The starting design is a nanobody set against the archaeal UPF0235 protein CXT67_07915. This is an account of predicted structures and binding effects, none of which was measured.

Target sequence: MTAMTDINDVVTQSSSGDVSIAVELQPSSSTMGISGINEWRHRLQVKVTSPALKGAANQDLINLMSDFFGLPNSSVKLDSGAKDRRKRILLSDISLKLVIEKLEQYLANQYGSREGE

Starting nanobody: QVQLQESGGGLVQAGGSLRLSCAASGTISSFRYMGWYRQAPGKERELVASIFNGTGINYADSVKGRFTISRDNAKNTVYLQMNSLKPEDTAVYYCAVGVLPSRNSYILYIYWGQGTQVTVSS

This is the structural model for those sequences.
């Protein structure tokens, strides 16, 4: 199944116009980045290097998303899940369409590199 | 591969200053993430300061106003200027750098230095 998860199940727009992303965060990783999508839970899979202590992993998530989307840190905030691996972040000052386009382009590249199986 | 050389640690009295440096080298010359972490005995490693692509600067609350992170992209070197040092800043400080393994992947591989000891006496 090539399209089990619609990206619109992962990325939504809030009533305020901010863009919401459902995230599954893995702390204390040897990598930092967007590693894929959990198709069953409809969450963006993200890895960070900081441990899940004193908000360090949450701060890594914010920095990573800010860098990936080209936003200042003030436009990226944690909406829920401060002590949970299942997070929700809010993006301001960026359109839903641009967020979806950037994620789709990234995922197509990552999925394409795996197609040799 | 990436090699990291940390320097600038040592013993200093409270209220003093130190400047840490970490030079990154290897076959990959684009370091999208550079940062400093520290670990005191009996504590978990914590973020001190980091720079994403030169614009996403971040500090731990405990060091804001006292520490300044900067980088020199031509030298692939990240610095940590540590002022007004306190005994609780005593730790091993680790340089961390993140590189993309390919242009089309947004998964940074993190390389760690061996650590440099900073000891702040009261």
């Amino acid at each position: 199944m090539t399209a089990m998860t619609d990206i619109n199940d992962v990325v939504t727009q809030s009533s305020s116009g901010d863009v919401s992303i459902a995230v599954e965060l893995q702390p204390s990783s040897s990598t930092m980045g967007i590693s894929g999508i959990n198709e069953w839970r409809h969450r963006l899979q993200v890895k960070v290097t900081s441990p899940a202590l004193k908000g360090a992993a949450n701060q890594d998530l914010i920095n990573l998303m800010s860098d990936f989307f080209g936003l200042p840190n003030s436009s990226v905030k944690l909406d829920s899940g401060a002590k949970d691996r299942r997070k929700r972040i809010l993006l301001s000052d960026i359109s839903l369409k641009l967020v979806i386009e950037k994620l789709e382009q990234y995922l197509a590249n990552q999925y394409g590199s795996r197609e040799g199986e | 591969q990436v090699q990291l050389q940390e320097s600038g640690g040592g013993l200093v009295q409270a209220g003093g200053s130190l400047r840490l440096s970490c030079a990154a080298s290897g076959t990959i010359s684009s370091f999208r993430y550079m940062g400093w972490y520290r670990q005191a005995p009996g504590k978990e490693r914590e973020l001190v300061a980091s720079i994403f692509n030169g614009t996403g600067i971040n500090y731990a609350d405990s060091v804001k106003g006292r520490f300044t992170i900067s980088r020199d992209n031509a030298k692939n070197t990240v610095y940590l200027q540590m002022n007004s040092l306190k005994p609780e800043d005593t730790a091993v400080y680790y340089c961390a750098v993140g590189v993309l393994p390919s242009r089309n992947s947004y998964i940074l591989y993190i390389y760690w230095g061996q650590g440099t000891q900073v000891t702040v006496s009261s």

Residues are numbered sequentially along each chain, without an antibody numbering scheme. The nanobody's CDR3 runs beside the target strand T31 to I34, with binder Y106 and L108 pairing through their backbones to target I34 and M32. CDR1 and CDR2 reach a neighbouring target helix that carries Q59, N63, L64 and D67, while the framework's Y37 hydrogen bonds to target loop residues T49 and S50. Each round changes the parent, meaning the best design so far, and is compared with it.

Round 1 makes F52->V/N58->K in CDR2. In the parent, F52 rests against target M32, N63, L64 and D67, and N58 against target Q59. Predicted binding is greatly reduced, and no reliable pose emerges. Valine may be too short to bridge strand and helix, or lysine may suit its site poorly; the pair cannot separate these effects.

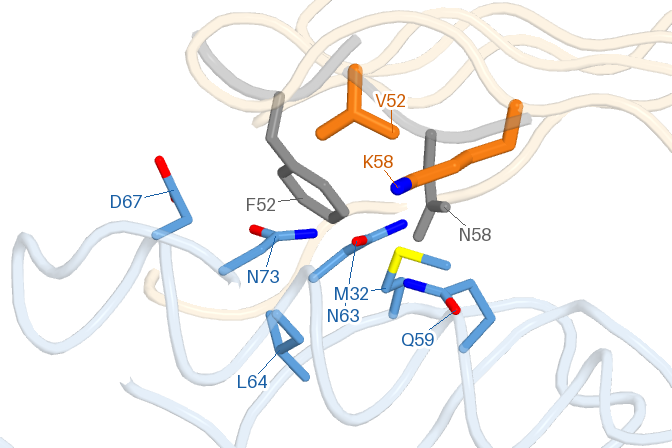
N58->K and F52->V near target M32, Q59, N63, L64 and D67, with old side chains gray, new ones orange and target residues blue. Here and below, any dashes link polar atoms that lie close in one sampled model; the description keeps to bonds found in a majority of the models.

Round 2 tries N58->L/Y106->R. Binder N58 touches target Q59, while the side chain of binder Y106 lies against target L64, F68 and Y106 and hydrogen bonds to D67. The variant ranks far lower, with no dependable placement. Arginine would put a charge among largely nonpolar neighbours, a plausible cost, though the leucine may also contribute.

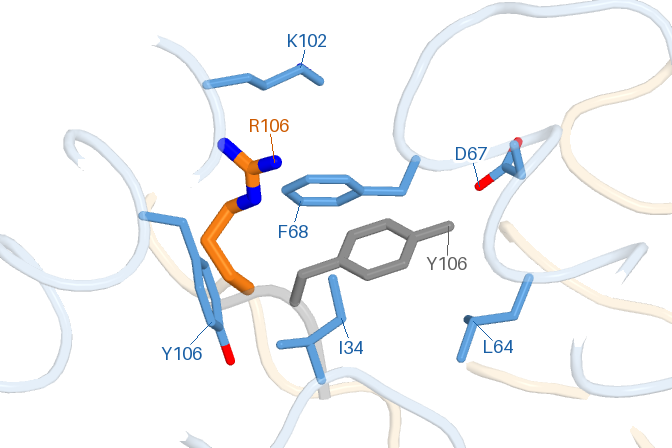
Binder Y106->R, laid onto the parent's pose, with target I34, L64, D67, F68 and Y106.

Round 3 pairs Y106->H/I110->N, replacing the same tyrosine and a CDR3 isoleucine that contacts target S30, T31 and T49. The modelled interface deteriorates sharply, leaving the pose uncertain. Both replacements are more polar, and histidine lacks tyrosine's reach, so lost packing is a likely explanation.

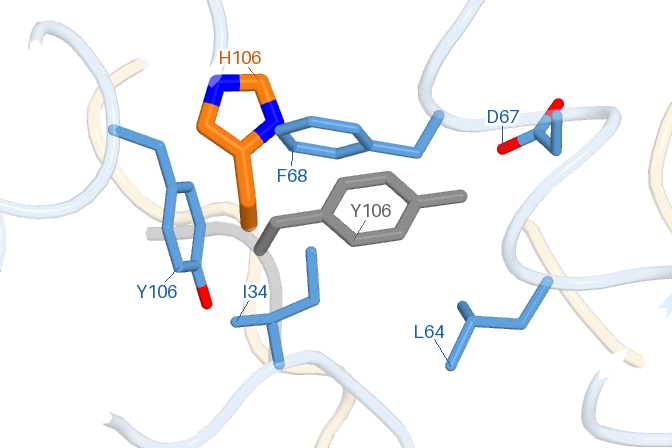
Binder Y106->H beside target I34, L64, D67, F68 and Y106.

In round 4, N58->L/I110->V alters the residue beside target Q59 and the one beside target S30, T31 and T49. By the model, this design is much less likely to bind, and it finds no settled position. Valine is only one carbon smaller than isoleucine, but leucine removes a polar amide, and either change could be responsible.

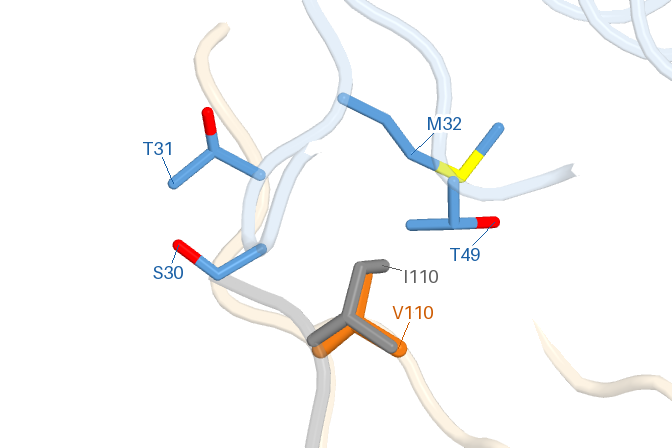
I110->V with target S30, T31, M32 and T49.

Round 5 combines F52->L/N104->S. Binder F52 spans target M32 and the helix around L64; N104, in CDR3, leans on target N109. Predicted binding is much reduced. Both side chains shrink, but without a trustworthy pose there are no contacts to show which matters, and neither can be judged alone.

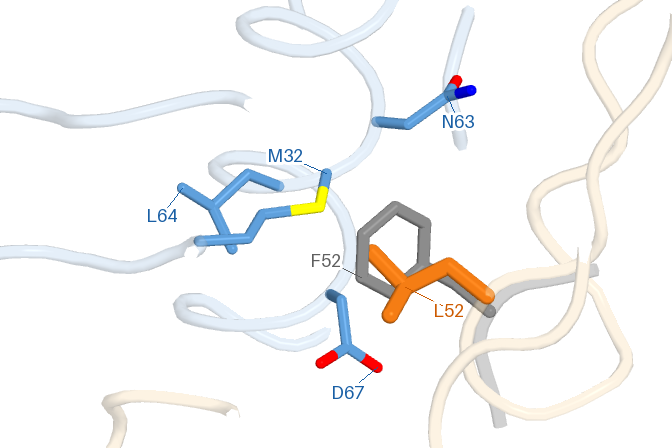
F52->L among target M32, N63, L64 and D67.

Round 6 introduces Y33->Q/Y109->F. The CDR1 residue Y33 lies on target M32, whereas Y109 in CDR3 has no persistent target contact. This variant ranks far below the parent and cannot be placed with confidence. Aromatic rings pack well against methionine, so losing the ring at 33 is the more obvious suspect, although it is not tested separately.

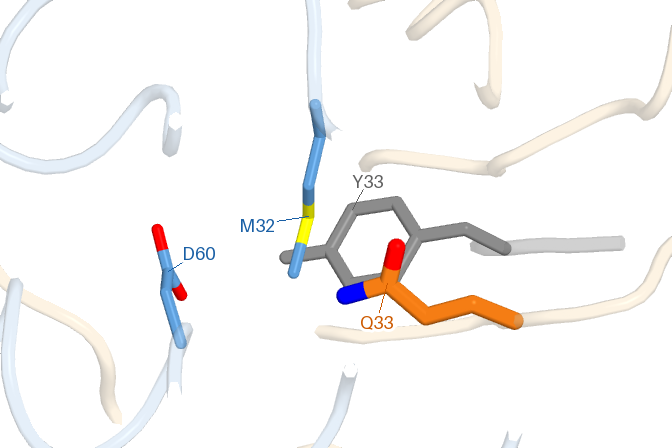
Y33->Q near target M32 and D60.

Round 7 makes S105->N/L108->R in CDR3. Binder S105 only grazes target Y106, while L108 meets target M32 with both backbone and side chain. The modelled interface deteriorates severely, and no clear arrangement remains. Arginine can make the same backbone bond in principle, but its charged end is probably a poor partner for methionine.

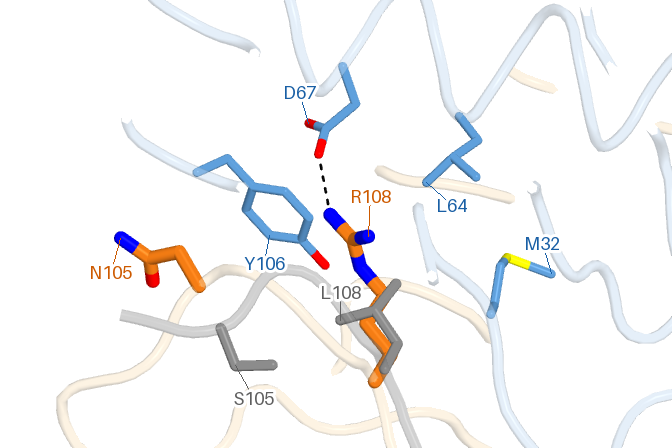
L108->R and S105->N with target M32, L64, D67 and Y106.

Round 8 tests R32->K/P101->I. In CDR1, R32 forms a salt bridge with target D67; P101 in CDR3 makes no lasting contact. The design is far less likely to bind, by the model, and its pose is unresolved. Lysine keeps the charge but loses arginine's broad hydrogen-bonding end, and removing proline may loosen the loop. Either could account for the result.

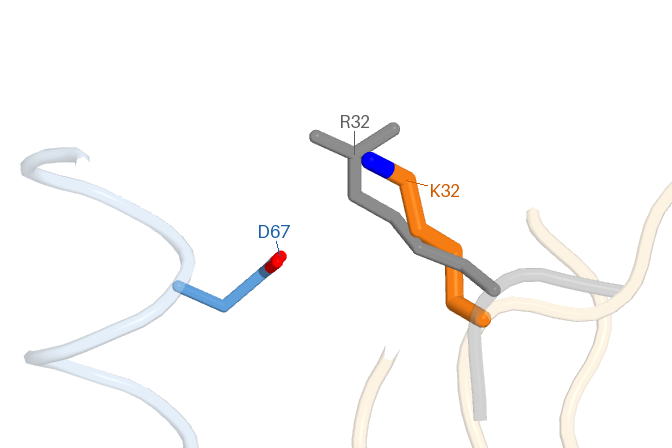
R32->K beside target D67.

Round 9 brings I107->L/I110->A. Both binder isoleucines touch target T31, and I110 also reaches S30 and T49. Predicted binding is strongly reduced, with no credible pose. Isoleucine's branching near the backbone favors an extended strand, so these changes may weaken CDR3's shape as well as its packing.

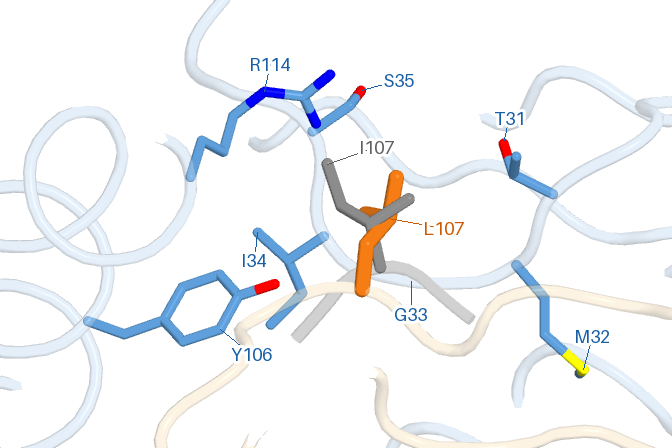
I107->L near the target stretch from T31 to S35 and target Y106.

Round 10 applies S50->E/Y106->L. Binder S50, in CDR2, just brushes target N63, and binder Y106 sits among target L64, D67, F68 and Y106. The result ranks far lower and has no firm placement. Leucine preserves nonpolar character but offers neither ring nor hydroxyl, while glutamate adds a charge near a helix that already carries acidic D60 and D67. Both may be costly.

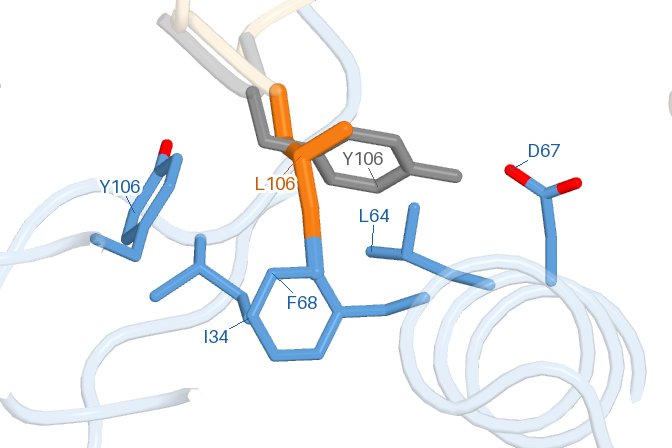
Binder Y106->L with target I34, L64, D67, F68 and Y106.

Round 11 uses S50->D/L108->H, changing the serine near target N63 and the leucine on target M32. The modelled interface deteriorates greatly, and the nanobody's position becomes uncertain. The acid may again be unwelcome near the helix, and histidine may cover methionine less well than leucine does.

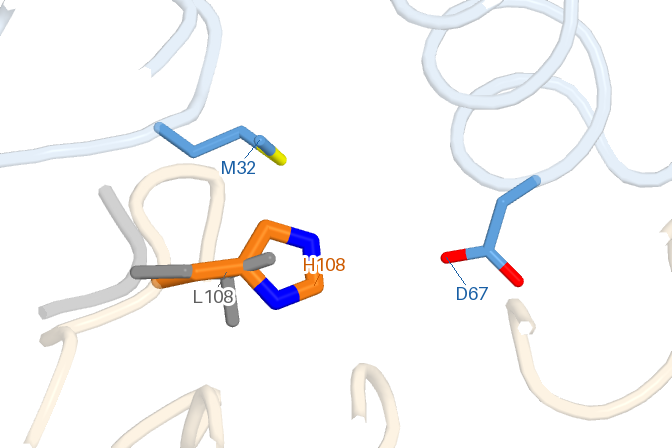
L108->H near target M32 and D67.

Round 12 makes R32->K/N58->R, at the binder residues that pair with target D67 and touch target Q59. Predicted binding is heavily reduced, without a reliable pose. Both designs containing K32 have now fared badly, but so has every design that replaces N58, so the cause stays ambiguous.

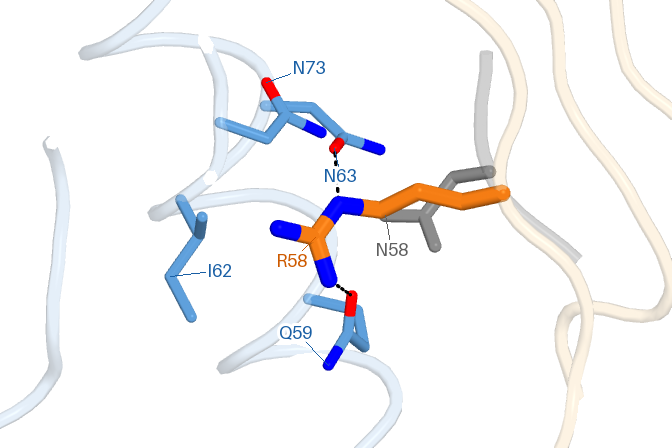
N58->R near target Q59, I62, N63 and N73.

Round 13 tries G56->Y/N104->R. In CDR2, G56 has no regular contact with the target, and N104 rests on target N109. The modelled interface improves greatly, and this design becomes the parent.

The new Y56 lies against target N63, S66, D67 and N73 and hydrogen bonds to the backbone of S66 and L71. R104 merely skims target S113. Elsewhere, binder N53 gains packing and a hydrogen bond with target D67, and Y37 trades its hydrogen bond to target T49 for packing. Binder Y106 loses its backbone bond to target I34 and its contact with L64. The tyrosine at 56 probably drives the gain, covering unused surface with its ring and reaching backbone groups with its hydroxyl, though the two changes are not separated.

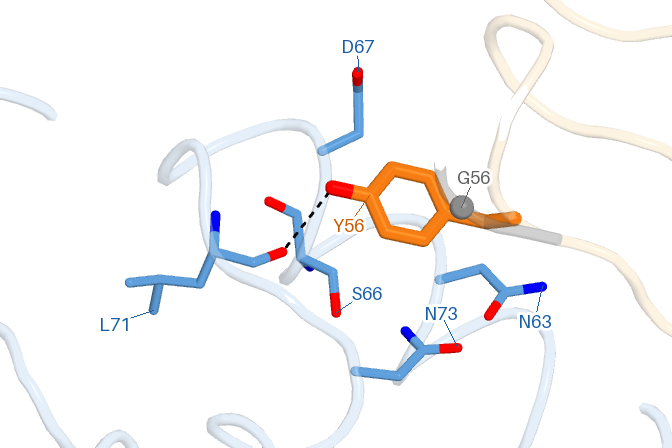
G56->Y with target N63, S66, D67, L71 and N73.

Round 14 introduces N53->R/I57->V in CDR2. Binder N53 packs against and hydrogen bonds to target D67, while I57 lightly touches target Q59 and N63. The variant ranks far below the new parent, with no convincing pose. Arginine might seem a natural partner for aspartate, but binder R32 already serves D67, and a second long, positive side chain may crowd it. The valine's share is unknown.

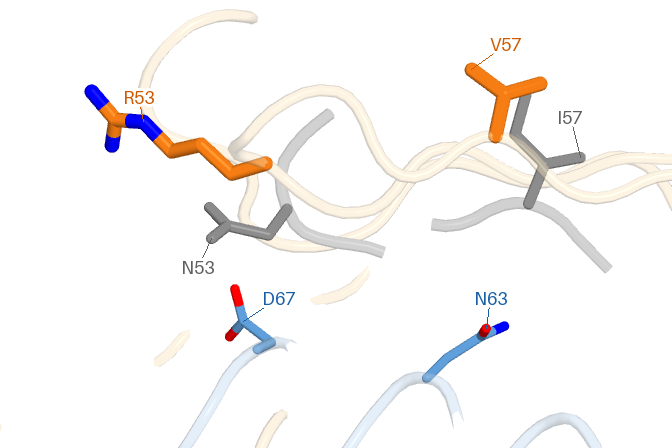
N53->R and I57->V near target N63 and D67.

Round 15 combines N53->Y/Y56->W. The asparagine bonds to target D67, and the tyrosine to the backbone of target S66 and L71. By the model, the design is much less likely to bind, and its placement is unclear. Both side chains grow, and tryptophan lacks the hydroxyl, suggesting that extra bulk cannot replace well-positioned polar groups here.

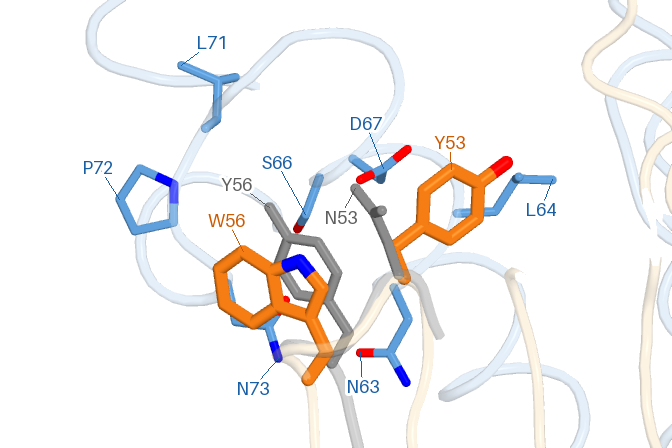
Y56->W and N53->Y by the target's N63, S66, D67, L71 and N73.

Round 16 makes N58->S/L108->V. In this parent, N58 touches target Q59 and hydrogen bonds to D60 and the backbone of A56; L108 lies on target M32. Predicted binding is reduced. V108 keeps both the backbone bond and the packing with M32, but S58 exchanges asparagine's contacts for a hydrogen bond to target N63. Binder Y37 and W112 also lose contact with target T49, while Y33 gains it. Serine's shorter reach is the likelier cause, consistent with the poor showing of the other replacements at 58.

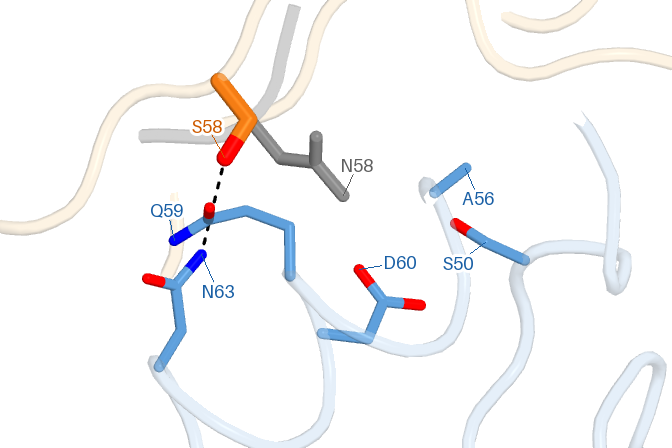
N58->S with target S50, A56, Q59, D60 and N63.

Round 17 tests F52->M/Y56->G. Binder F52 now contacts target M32, L64 and D67, and Y56 covers the target surface from N63 to N73. The modelled interface deteriorates. M52 retains the same partners, whereas G56 offers only a backbone hydrogen bond to target N63, and binder N53 stops packing against D67. Binder Y106 regains contact with target L64 and hydrogen bonds to I34 and D67, evidently too little to compensate. This supports the inference that Y56 is valuable.

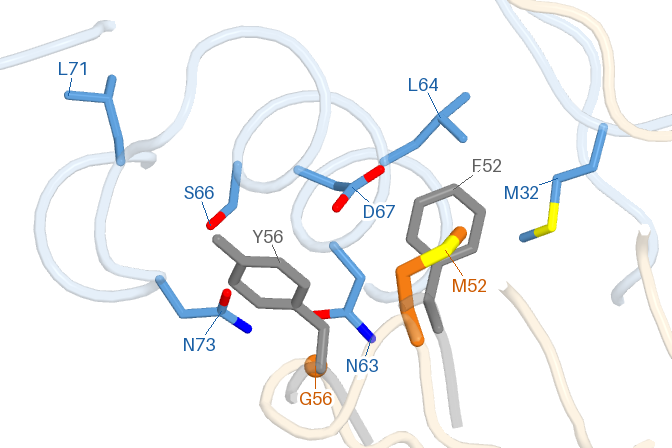
Y56->G and F52->M with target M32, N63, L64, S66, D67, L71 and N73.

Round 18 applies F52->L/R103->G. The phenylalanine lies on target M32, L64 and D67, and R103 in CDR3 has no stable target contact. The design ranks far higher and becomes the parent, carrying Y56 and R104 with it.

L52 packs against target N63, L64 and D67, giving up M32, and G103 makes no steady contact either. Binder Y106 recovers its backbone bond to target I34 and gains packing against G33 and I34. A smaller residue at 52 or a more flexible loop may let CDR3 settle closer to the strand. F52->L also appeared in round 5, which ranked far lower, so its effect seems to depend on the accompanying residues, and neither change can take sole credit.

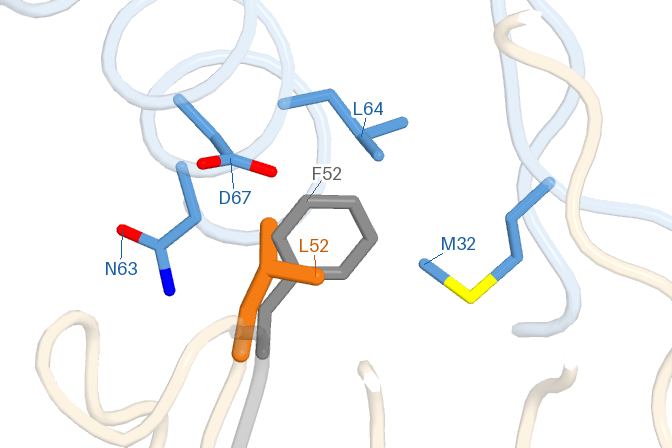
F52->L beside target M32, N63, L64 and D67.

Round 19 makes I107->R/Y109->Q, at two CDR3 residues that both touch target T31 in this parent. Predicted binding is greatly reduced, and no dependable pose is found. Flexible polar side chains probably cover the threonine less well and give the strand pairing less support. The parent is retained.

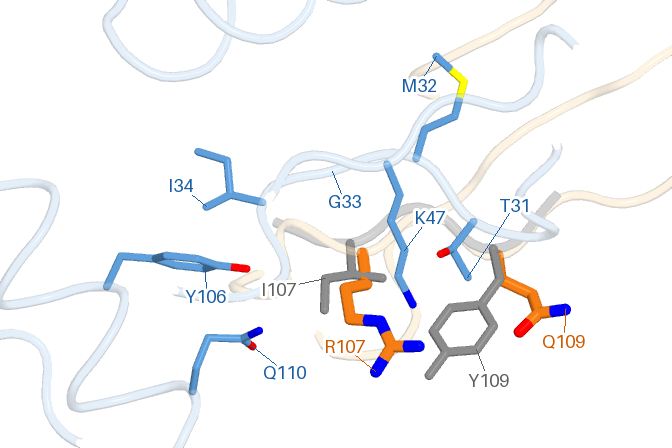
I107->R and Y109->Q, laid onto the parent's pose, near target T31, M32, G33 and I34.

The best design overall comes from round 18 and carries F52->L/G56->Y/R103->G/N104->R. It ranks far above the start, and its interface is predicted with confidence.

Final nanobody: QVQLQESGGGLVQAGGSLRLSCAASGTISSFRYMGWYRQAPGKERELVASILNGTYINYADSVKGRFTISRDNAKNTVYLQMNSLKPEDTAVYYCAVGVLPSGRSYILYIYWGQGTQVTVSS

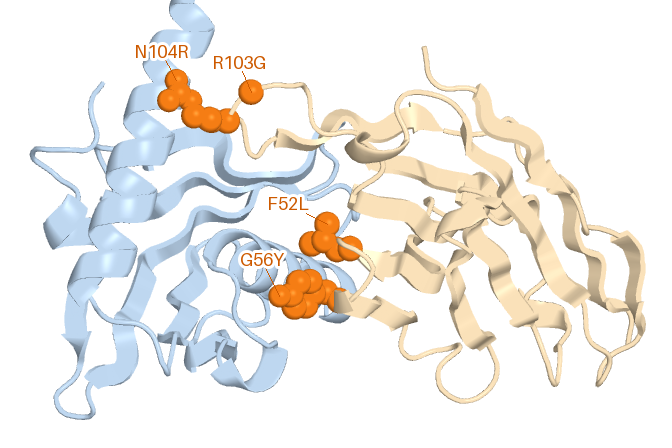
The whole final complex, with the target pale blue, the binder pale orange and the side chains that differ from the start as orange spheres.

The predictions favor a binder that holds the target's strand and adjacent helix together. Along the strand, binder Y106, L108 and I110 pair through their backbones with target I34, M32 and S30. Nonpolar or aromatic side chains at binder 33 and 107 to 110 cover target T31 and M32. Position 106 appears to need tyrosine, whose ring packs among target L64, F68 and Y106 and whose hydroxyl can reach D67.

On the helix, the favored arrangement surrounds target D67 with arginine at binder 32, asparagine at 53 and a nonpolar residue at 52, leucine in the best design. Tyrosine at 56 extends the interface to the backbone of target S66 and L71, and asparagine at 58 bonds to target A56 and D60. The predictions argue against charged or more polar replacements along the CDR3 strand, acids at binder 50, bulky residues at 53 and replacing Y56 or N58. Since every change was tested alongside another, these preferences remain inferences, best supported where several variants agree.